Scientist: The target is a Zn-dependent protease from Bacillaceae: MSVRKVVQTTLRWLFPFFYGHEIEIIDQFHEWSAYERMPITVEDVKWYVEQVREKDPRALKGIKSIILCNMEPQFHPNVRGSYTVDVEKREVNIRLYGMAYLPSIDTYTLDYSDTGELKAGFTPAQARDLMLSTLGHEIGHNVEYRRSGRLFGDDIEKFCDRYADELNIVVDPERSGQWRLFFIDDVIPL

The starting design is a 90-residue minibinder: GKRRILAVVKPRDDDVKEMARLVEEQLDEFLGGDGIEAVVIQYDEKRDEDIIYVYFREPEKINYDAVYDVMKYEIVPNVQRIIEELRARR

Modelled complex:
């Protein structure tokens, strides 16, 4: 029996292991514009967190709050979430940002800078799943930060994407109807 | 000469042939008839996506901004609704 085993037993009886601490889910999103909308609710976040708790409860350890808020003007429009560590307060916070929205066709958008020149369109169901997958990505940062103390790196971003994918927590298992339109130049004449 | 082709990329679906037929029908109506040379369906295994390519008979005469708008705001939603209605009857 190792010294670690004895310590854990004592902590469990006197100071029980606290998995599944209460994460504050805070709605700070404001409807200041008809062209920005939050595709998820506090209830969606609570549901997602409970799915994560069931599959990987240690991934949530240390997260103080998850905050729904407006897009920040200094960020690229495609930034959907962030993971922030306040070392002084020992606080970890996740932010999820609103998405650009076209009310006339009930469609969320992302800007693409590539040759497509087309904006991706997302139905409300697709946007909800995209935002919840973003939450999974930010939780992936918590997993990696707790393991290695690292916040940045291409390998970390890839890990976070794979972590979200492996959780496989979806609201609508069909990738509903998102059709993307491109014009392609063909140099072969008919 | 250059030829600009419309590509419609979507999640894989067993009804892609009917979706492509509906796209061709409605887009050709918008173009005034006989405006489409061919429609080709490909499957992208890597992304698990269907690709519908639309080749125009007179590509130099196409108003591509108008095609994009009618596709995005009218034809795609209509095709999706029609397919959903067909599935509800199965």
């Amino acid at each position: 029996m190792s010294v670690r085993k004895v310590v854990q037993t004592t902590l469990r009886w006197l100071f029980p292991f606290f998995y599944g601490h209460e994460i504050e889910i805070i709605d700070q999103f404001h409807e200041w514009s008809a062209y920005e909308r939050m595709p998820i609710t506090v209830e969606d976040v609570k549901w997602y967190v409970e799915q994560v708790r069931e599959k990987d409860p240690r991934a949530l350890k240390g997260i103080k709050s998850i905050i729904l808020c407006n897009m920040e003007p200094q960020f690229h429009p495609n930034v959907r979430g962030s993971y922030t560590v306040d070392v002084e307060k020992r606080e970890v916070n996740i932010r999820l940002y609103g998405m650009a929205y076209l009310p006339s066709i009930d469609t969320y958008t992302l800007d693409y800078s590539d040759t497509g020149e087309l904006k991706a369109g997302f139905t409300p169901a697709q946007a909800r799943d995209l935002m919840l997958s973003t939450l999974g990505h930010e939780i992936g940062h918590n997993v990696e930060y707790r393991r290695s103390g690292r916040l940045f790196g291409d390998d970390i971003e890839k890990f976070c994407d794979r972590y979200a994918d492996e959780l496989n927590i979806v609201v609508d298992p069909e990738r509903s109807g998102q059709w993307r339109l491109f014009f392609i130049d063909d140099v072969i004449p008919l | 000469g250059k030829r600009r082709i419309l590509a419609v990329v979507k999640p894989r679906d067993d009804d892609v042939k009917e979706m492509a037929r509906l796209v061709e029908e409605q887009l050709d109506e918008f173009l005034g008839g006989d405006g489409i040379e061919a429609v080709v369906i490909q499957y992208d295994e890597k992304r698990d996506e269907d690709i519908i390519y639309v080749y125009f008979r007179e590509p130099e005469k196409i108003n591509y901004d108008a095609v994009y708008d009618v596709m995005k705001y009218e034809i795609v939603p209509n095709v999706q609704r029609i397919i959903e209605e067909l599935r509800a009857r199965r």

Where do they meet?

Colleague: Mainly along a target strand near the C-terminus. Residues numbered above 90 are the target's, and the rest are the binder's. The binder's first strand pairs with the target's through backbone hydrogen bonds from Arg3, Ile5, Ala7 and Val9, while its helices help cover Trp179, Leu181 and Phe183. Salt bridges join Arg3 to Asp186, Arg4 to Asp185 and Glu49 to Arg180. All structures and changes in binding here are predictions, not measurements.

Scientist: With that design as the current lead, what does Ala7Lys do?

Colleague: It gives a much poorer predicted binder. Ala7 hydrogen-bonds to the Phe182 backbone and rests against Ile184, but with lysine no reliable binding arrangement emerges. A long, charged side chain probably suits those hydrophobic neighbours badly.

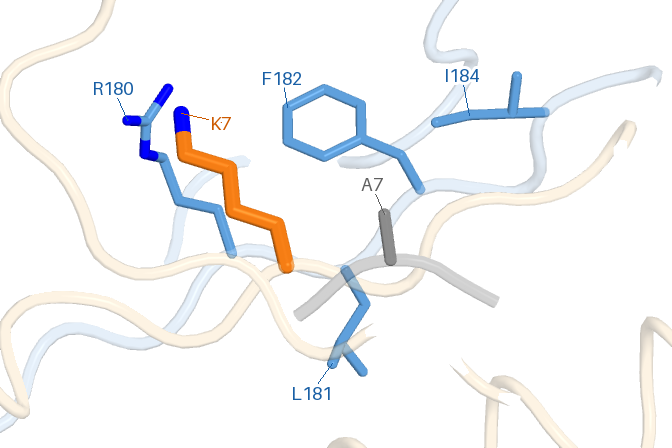
Ala7Lys, with the old side chain gray, the new one orange, and target Arg180, Leu181, Phe182 and Ile184 blue. Each close-up shows one of several predicted models, with close polar atoms joined by dashes; the discussion ignores those that don't recur across predictions.

Scientist: What about Arg3Leu/Lys10Tyr/Glu49Trp?

Colleague: Predicted binding is far weaker, and the binder's placement becomes uncertain. Leucine and tryptophan cannot form the salt bridges to Asp186 and Arg180, and Lys10, which lies against Trp179, changes too. Losing the charge pairs may matter, but the effects cannot be separated.

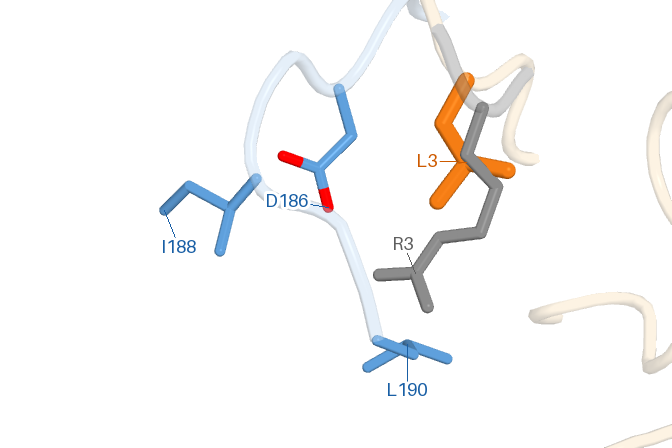
Arg3Leu beside target Asp186, Ile188 and Leu190.

Scientist: And Ile5Val?

Colleague: Predicted binding is essentially unchanged, so the current lead stays. Valine keeps the backbone bond to Ile184 and the contact with Asp186. It also nestles against Ile184, while Ala7 loses that contact. Either of these beta-branched, strand-favoring residues seems to serve.

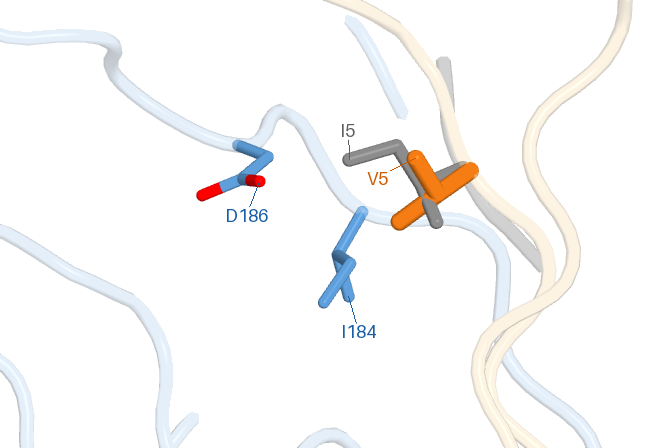
Ile5Val with target Ile184 and Asp186.

Scientist: How does Ala7Val fare?

Colleague: It is expected to bind about as well, and is not kept. Valine preserves the backbone bond and touches Phe182 as well as Ile184. There appears to be room for a slightly larger nonpolar group, without a clear benefit.

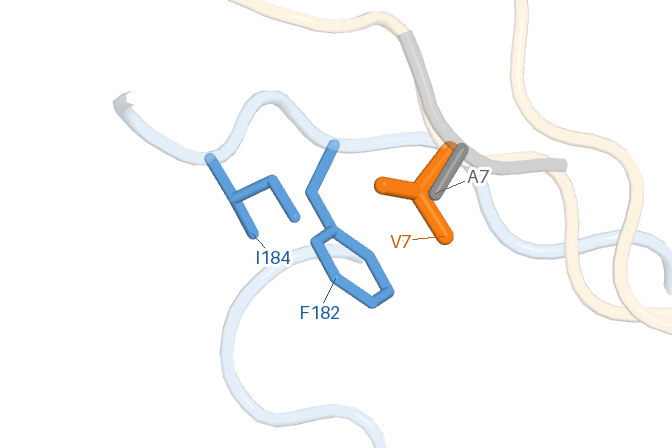
Ala7Val with target Phe182 and Ile184.

Scientist: What happens with Ile5Leu/Leu6Val?

Colleague: The modelled interface deteriorates. In the current lead, Ile5 pairs with Ile184 and Leu6 leans on Phe183, whereas this variant cannot be placed with confidence. Both swaps remain hydrophobic, suggesting that shape matters at one or both positions.

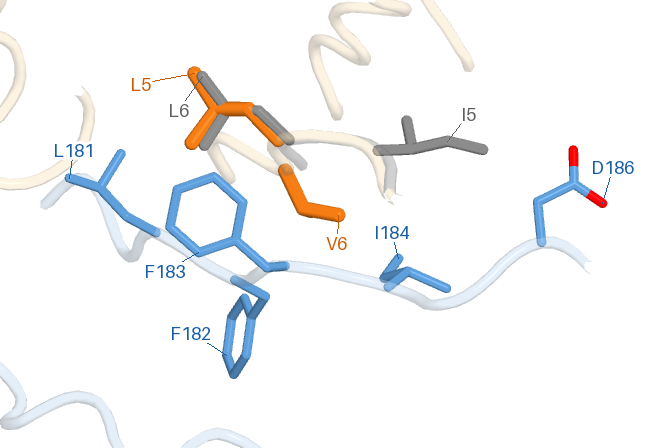
Ile5Leu/Leu6Val near target Phe183, Ile184 and Asp186.

Scientist: And Leu6Ile alone?

Colleague: That is a poorer predicted binder, with no dependable pose. Isoleucine, like valine, branches nearer the backbone than leucine does, which may spoil the fit against Phe183.

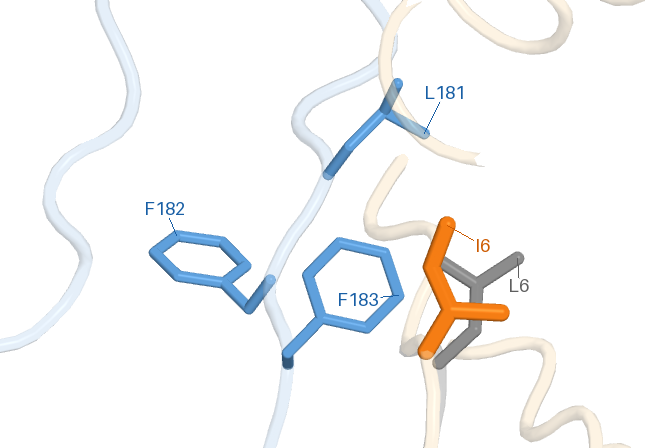
Leu6Ile with target Leu181, Phe182 and Phe183.

Scientist: What does Met19Phe do in the first helix?

Colleague: It is expected to make a weaker binder. Met19 sits against Trp179, and the variant's docking is too uncertain to show new contacts. Perhaps a rigid ring fits poorly where methionine can bend.

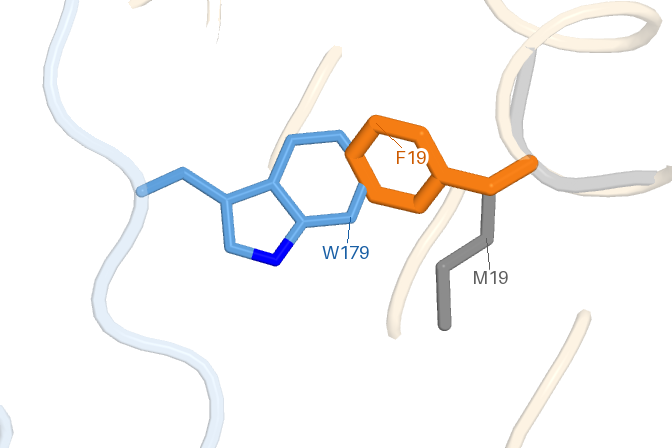
Met19Phe beside target Trp179.

Scientist: How about Ala7Gly/Pro11Asp/Tyr64Arg?

Colleague: The modelled interface deteriorates sharply, leaving no trustworthy pose. The swaps remove the methyl group against Ile184, a proline that grazes Gln178, and an aromatic ring on Phe183. Glycine also tends to destabilize strands, though no single swap can be blamed.

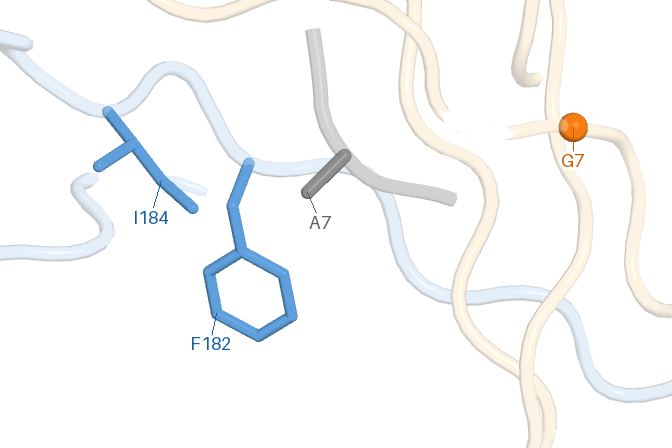
Ala7Gly with target Phe182 and Ile184.

Scientist: And Tyr68Phe/Lys72Gln/Gln80Thr, in the second helix?

Colleague: Predicted binding is weaker. Beforehand, Tyr68 covers Leu181 and Phe183, Lys72 just brushes Leu181, and Gln80 meets Trp179. The variant has no well-defined placement, so the contacts cannot say which change hurts.

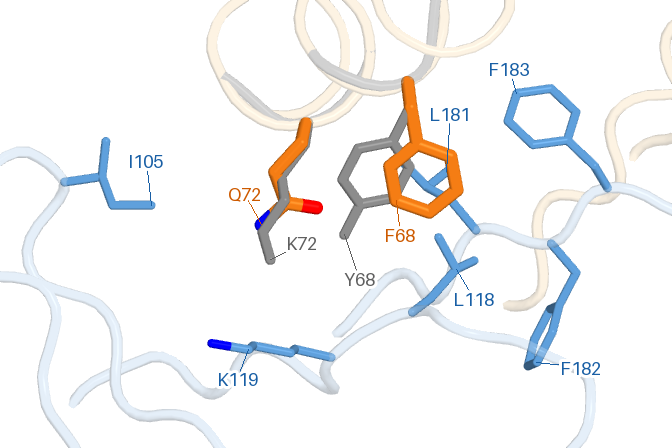
Tyr68Phe/Lys72Gln near target Leu181, Phe182 and Phe183.

Scientist: What about Asp48Gln, in the third strand?

Colleague: It is a better predicted binder and becomes the current lead. Asp48 has no lasting target contact, whereas glutamine reaches Glu174, and Pro11 gains a contact with Ser176. A longer, neutral side chain plausibly sits more comfortably beside the acidic Glu174.

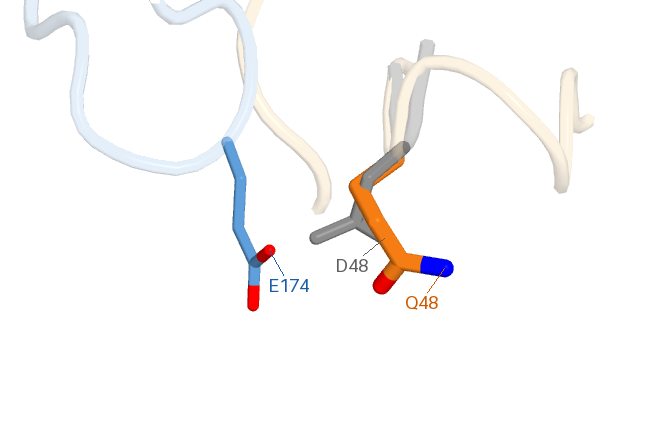
Asp48Gln beside target Glu174.

Scientist: What does Met19Ile/Val40Thr do on that background?

Colleague: The modelled interface improves, and both swaps join the current lead. Ile19 lies against Trp179 as methionine does, while position 40 makes no steady target contact either way. Pro11 loses Ser176, and Tyr68 loses a hydrogen bond to the Arg162 backbone. Compact isoleucine may suit a spot where phenylalanine does not, but Thr40 could contribute through the fold.

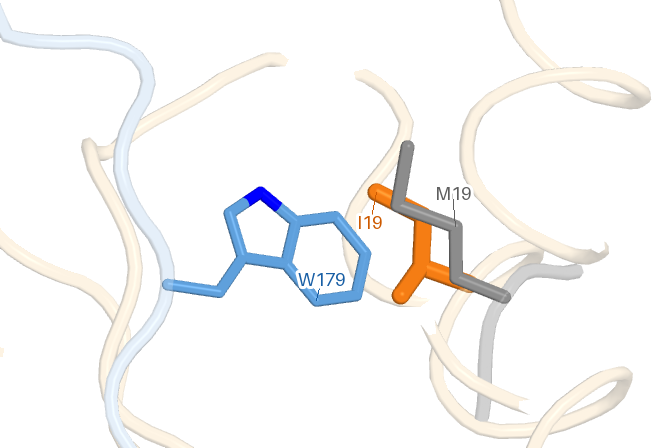
Met19Ile beside target Trp179.

Scientist: How does Ala7Lys behave in this design?

Colleague: Predicted binding is much weaker. Ala7 here both bonds to and rests on Phe182, and lysine again leaves the pose unresolved. The penalty thus holds in two backgrounds.

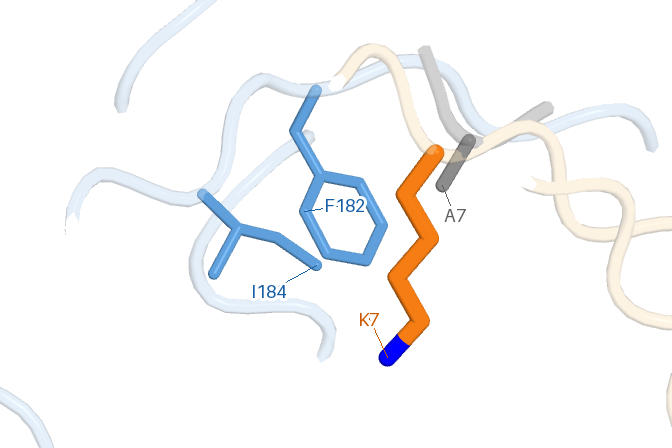
Ala7Lys with target Phe182 and Ile184.

Scientist: And Arg47Asn/Tyr64Arg?

Colleague: That variant is a far poorer predicted binder. Asn47 gives up the loop arginine's hydrogen bond to the Asn168 backbone and its contact with Pro173. Arg64 still touches Phe183 and gains a salt bridge to Asp185, but sits near the positive Arg162. The Arg3 salt bridge, Ile5's contact with Asp186 and Gln48's with Glu174 also vanish. The new charge pair apparently cannot repay those losses.

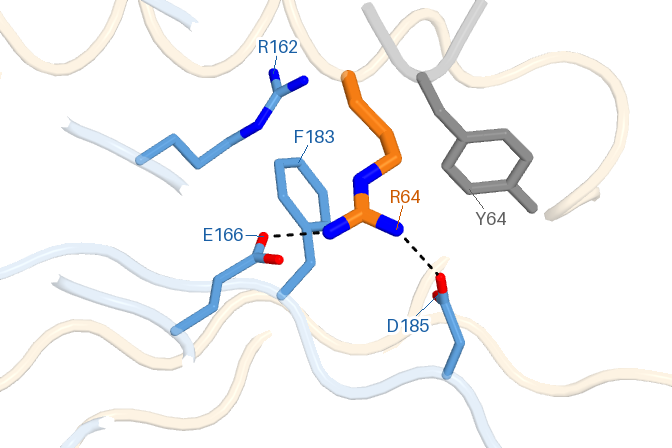
Tyr64Arg among target Arg162, Glu166, Phe183 and Asp185.

Scientist: What about Gly1Val?

Colleague: Expected binding stays level, and glycine is retained. Both residues make the same backbone hydrogen bond with Ile188, which needs no particular side chain.

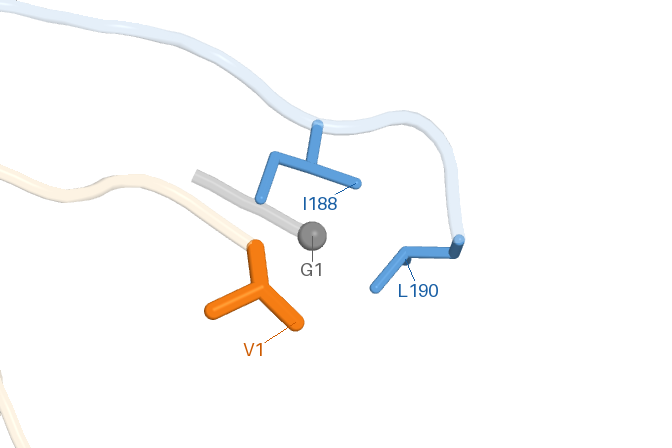
Gly1Val near target Ile188 and Leu190.

Scientist: How does Arg3Lys/Val70Ala fare?

Colleague: It is expected to be a much weaker binder. Lys3 keeps the backbone bond to Asp186 but lacks arginine's salt bridge and its packing against Asp186 and Ile188. Gly1 also lets go of Ile188, and Gln48 of Glu174. Position 70 has no stable target contact before or after, though shrinking it might loosen the binder's own fold.

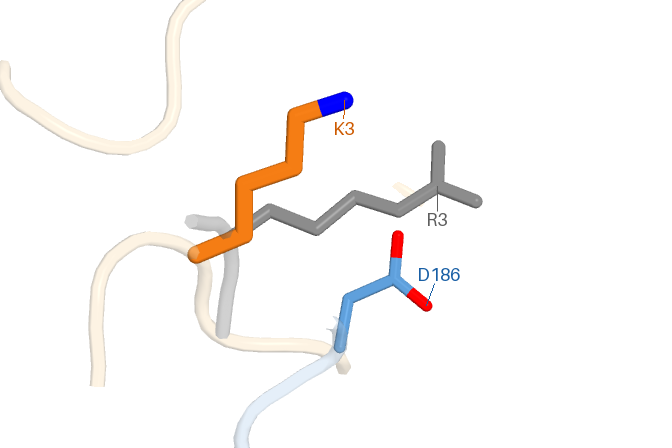
Arg3Lys beside target Asp186.

Scientist: And Ala7Lys/Lys10Met?

Colleague: The modelled interface deteriorates. This time Lys7 keeps the backbone bond and lies across Phe182 and Ile184. Met10 takes over lysine's contact with Trp179, while Val8 loses its own. Lysine can evidently be accommodated at position 7, but its charge may still be costly there.

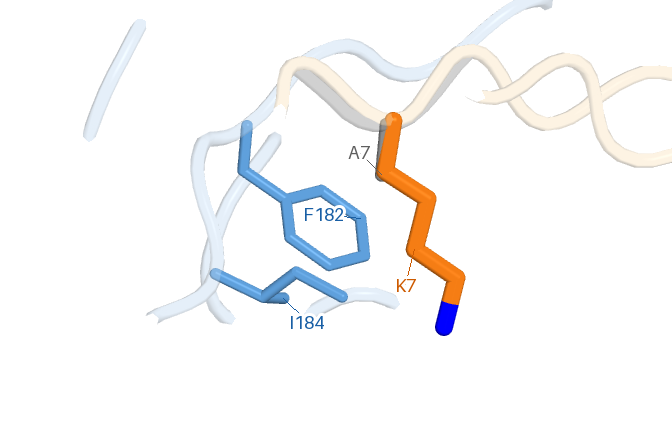
Ala7Lys beside target Phe182 and Ile184.

Scientist: What comes of Arg3Lys/Lys10Met/Asn78Asp?

Colleague: Predicted binding is stronger, making this the current lead. Lys3 again keeps only its backbone bond to Asp186, Met10 replaces lysine against Trp179, and position 78 has no persistent target contact in either form. An uncharged methionine may suit the tryptophan ring better, but the contacts do not settle the cause. Since Arg3Lys is tolerated here, suspicion for the earlier decline shifts toward Val70Ala.

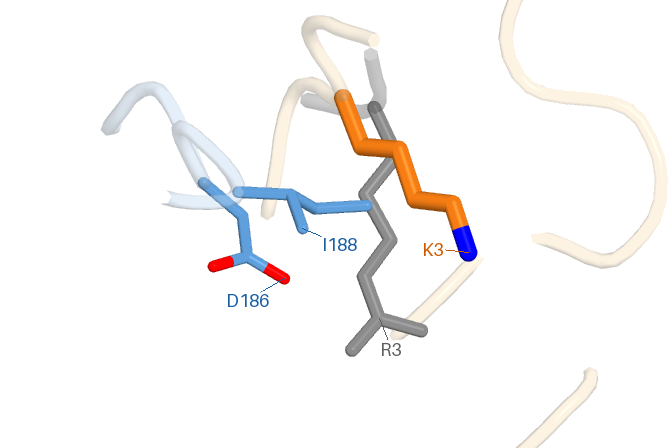
Arg3Lys with target Asp186 and Ile188.

Scientist: Which design is best overall?

Colleague: That one, a far better predicted binder than the start, with a confidently modelled interface. It carries Arg3Lys/Lys10Met/Met19Ile/Val40Thr/Asp48Gln/Asn78Asp, and its sequence is: GKKRILAVVMPRDDDVKEIARLVEEQLDEFLGGDGIEAVTIQYDEKRQEDIIYVYFREPEKINYDAVYDVMKYEIVPDVQRIIEELRARR

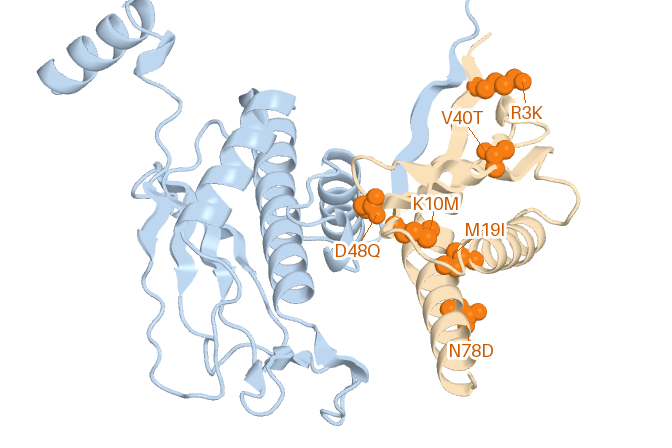
The final complex, with the target pale blue, the binder pale orange, and side chains that differ from the start as orange spheres.

Scientist: So what does this target want from a binder?

Colleague: The predictions favor a strand paired through binder positions 3, 5, 7 and 9, with well-fitted cover for the target's hydrophobic side chains. That means isoleucine or valine at 5, leucine at 6, and a small nonpolar residue at 7. Around Trp179, the best design has Met10 and Ile19, though neither is tested alone, while Tyr64, Val67, Tyr68 and Met71 cover the Leu181 and Phe183 patch.

At the rim, the predictions favor neutral glutamine over aspartate at 48, the only gain traced to a single swap. The final model also pairs Arg4 with Asp185, Glu49 with Arg180, Asp65 with Arg162, Asp69 with Lys158 and Lys72 with Asp165.

They disfavor lysine at 7, beta-branching at 6 and phenylalanine at 19. Arginine at 64, asparagine at 47 and alanine at 70 also look risky, although that evidence comes only from combined swaps.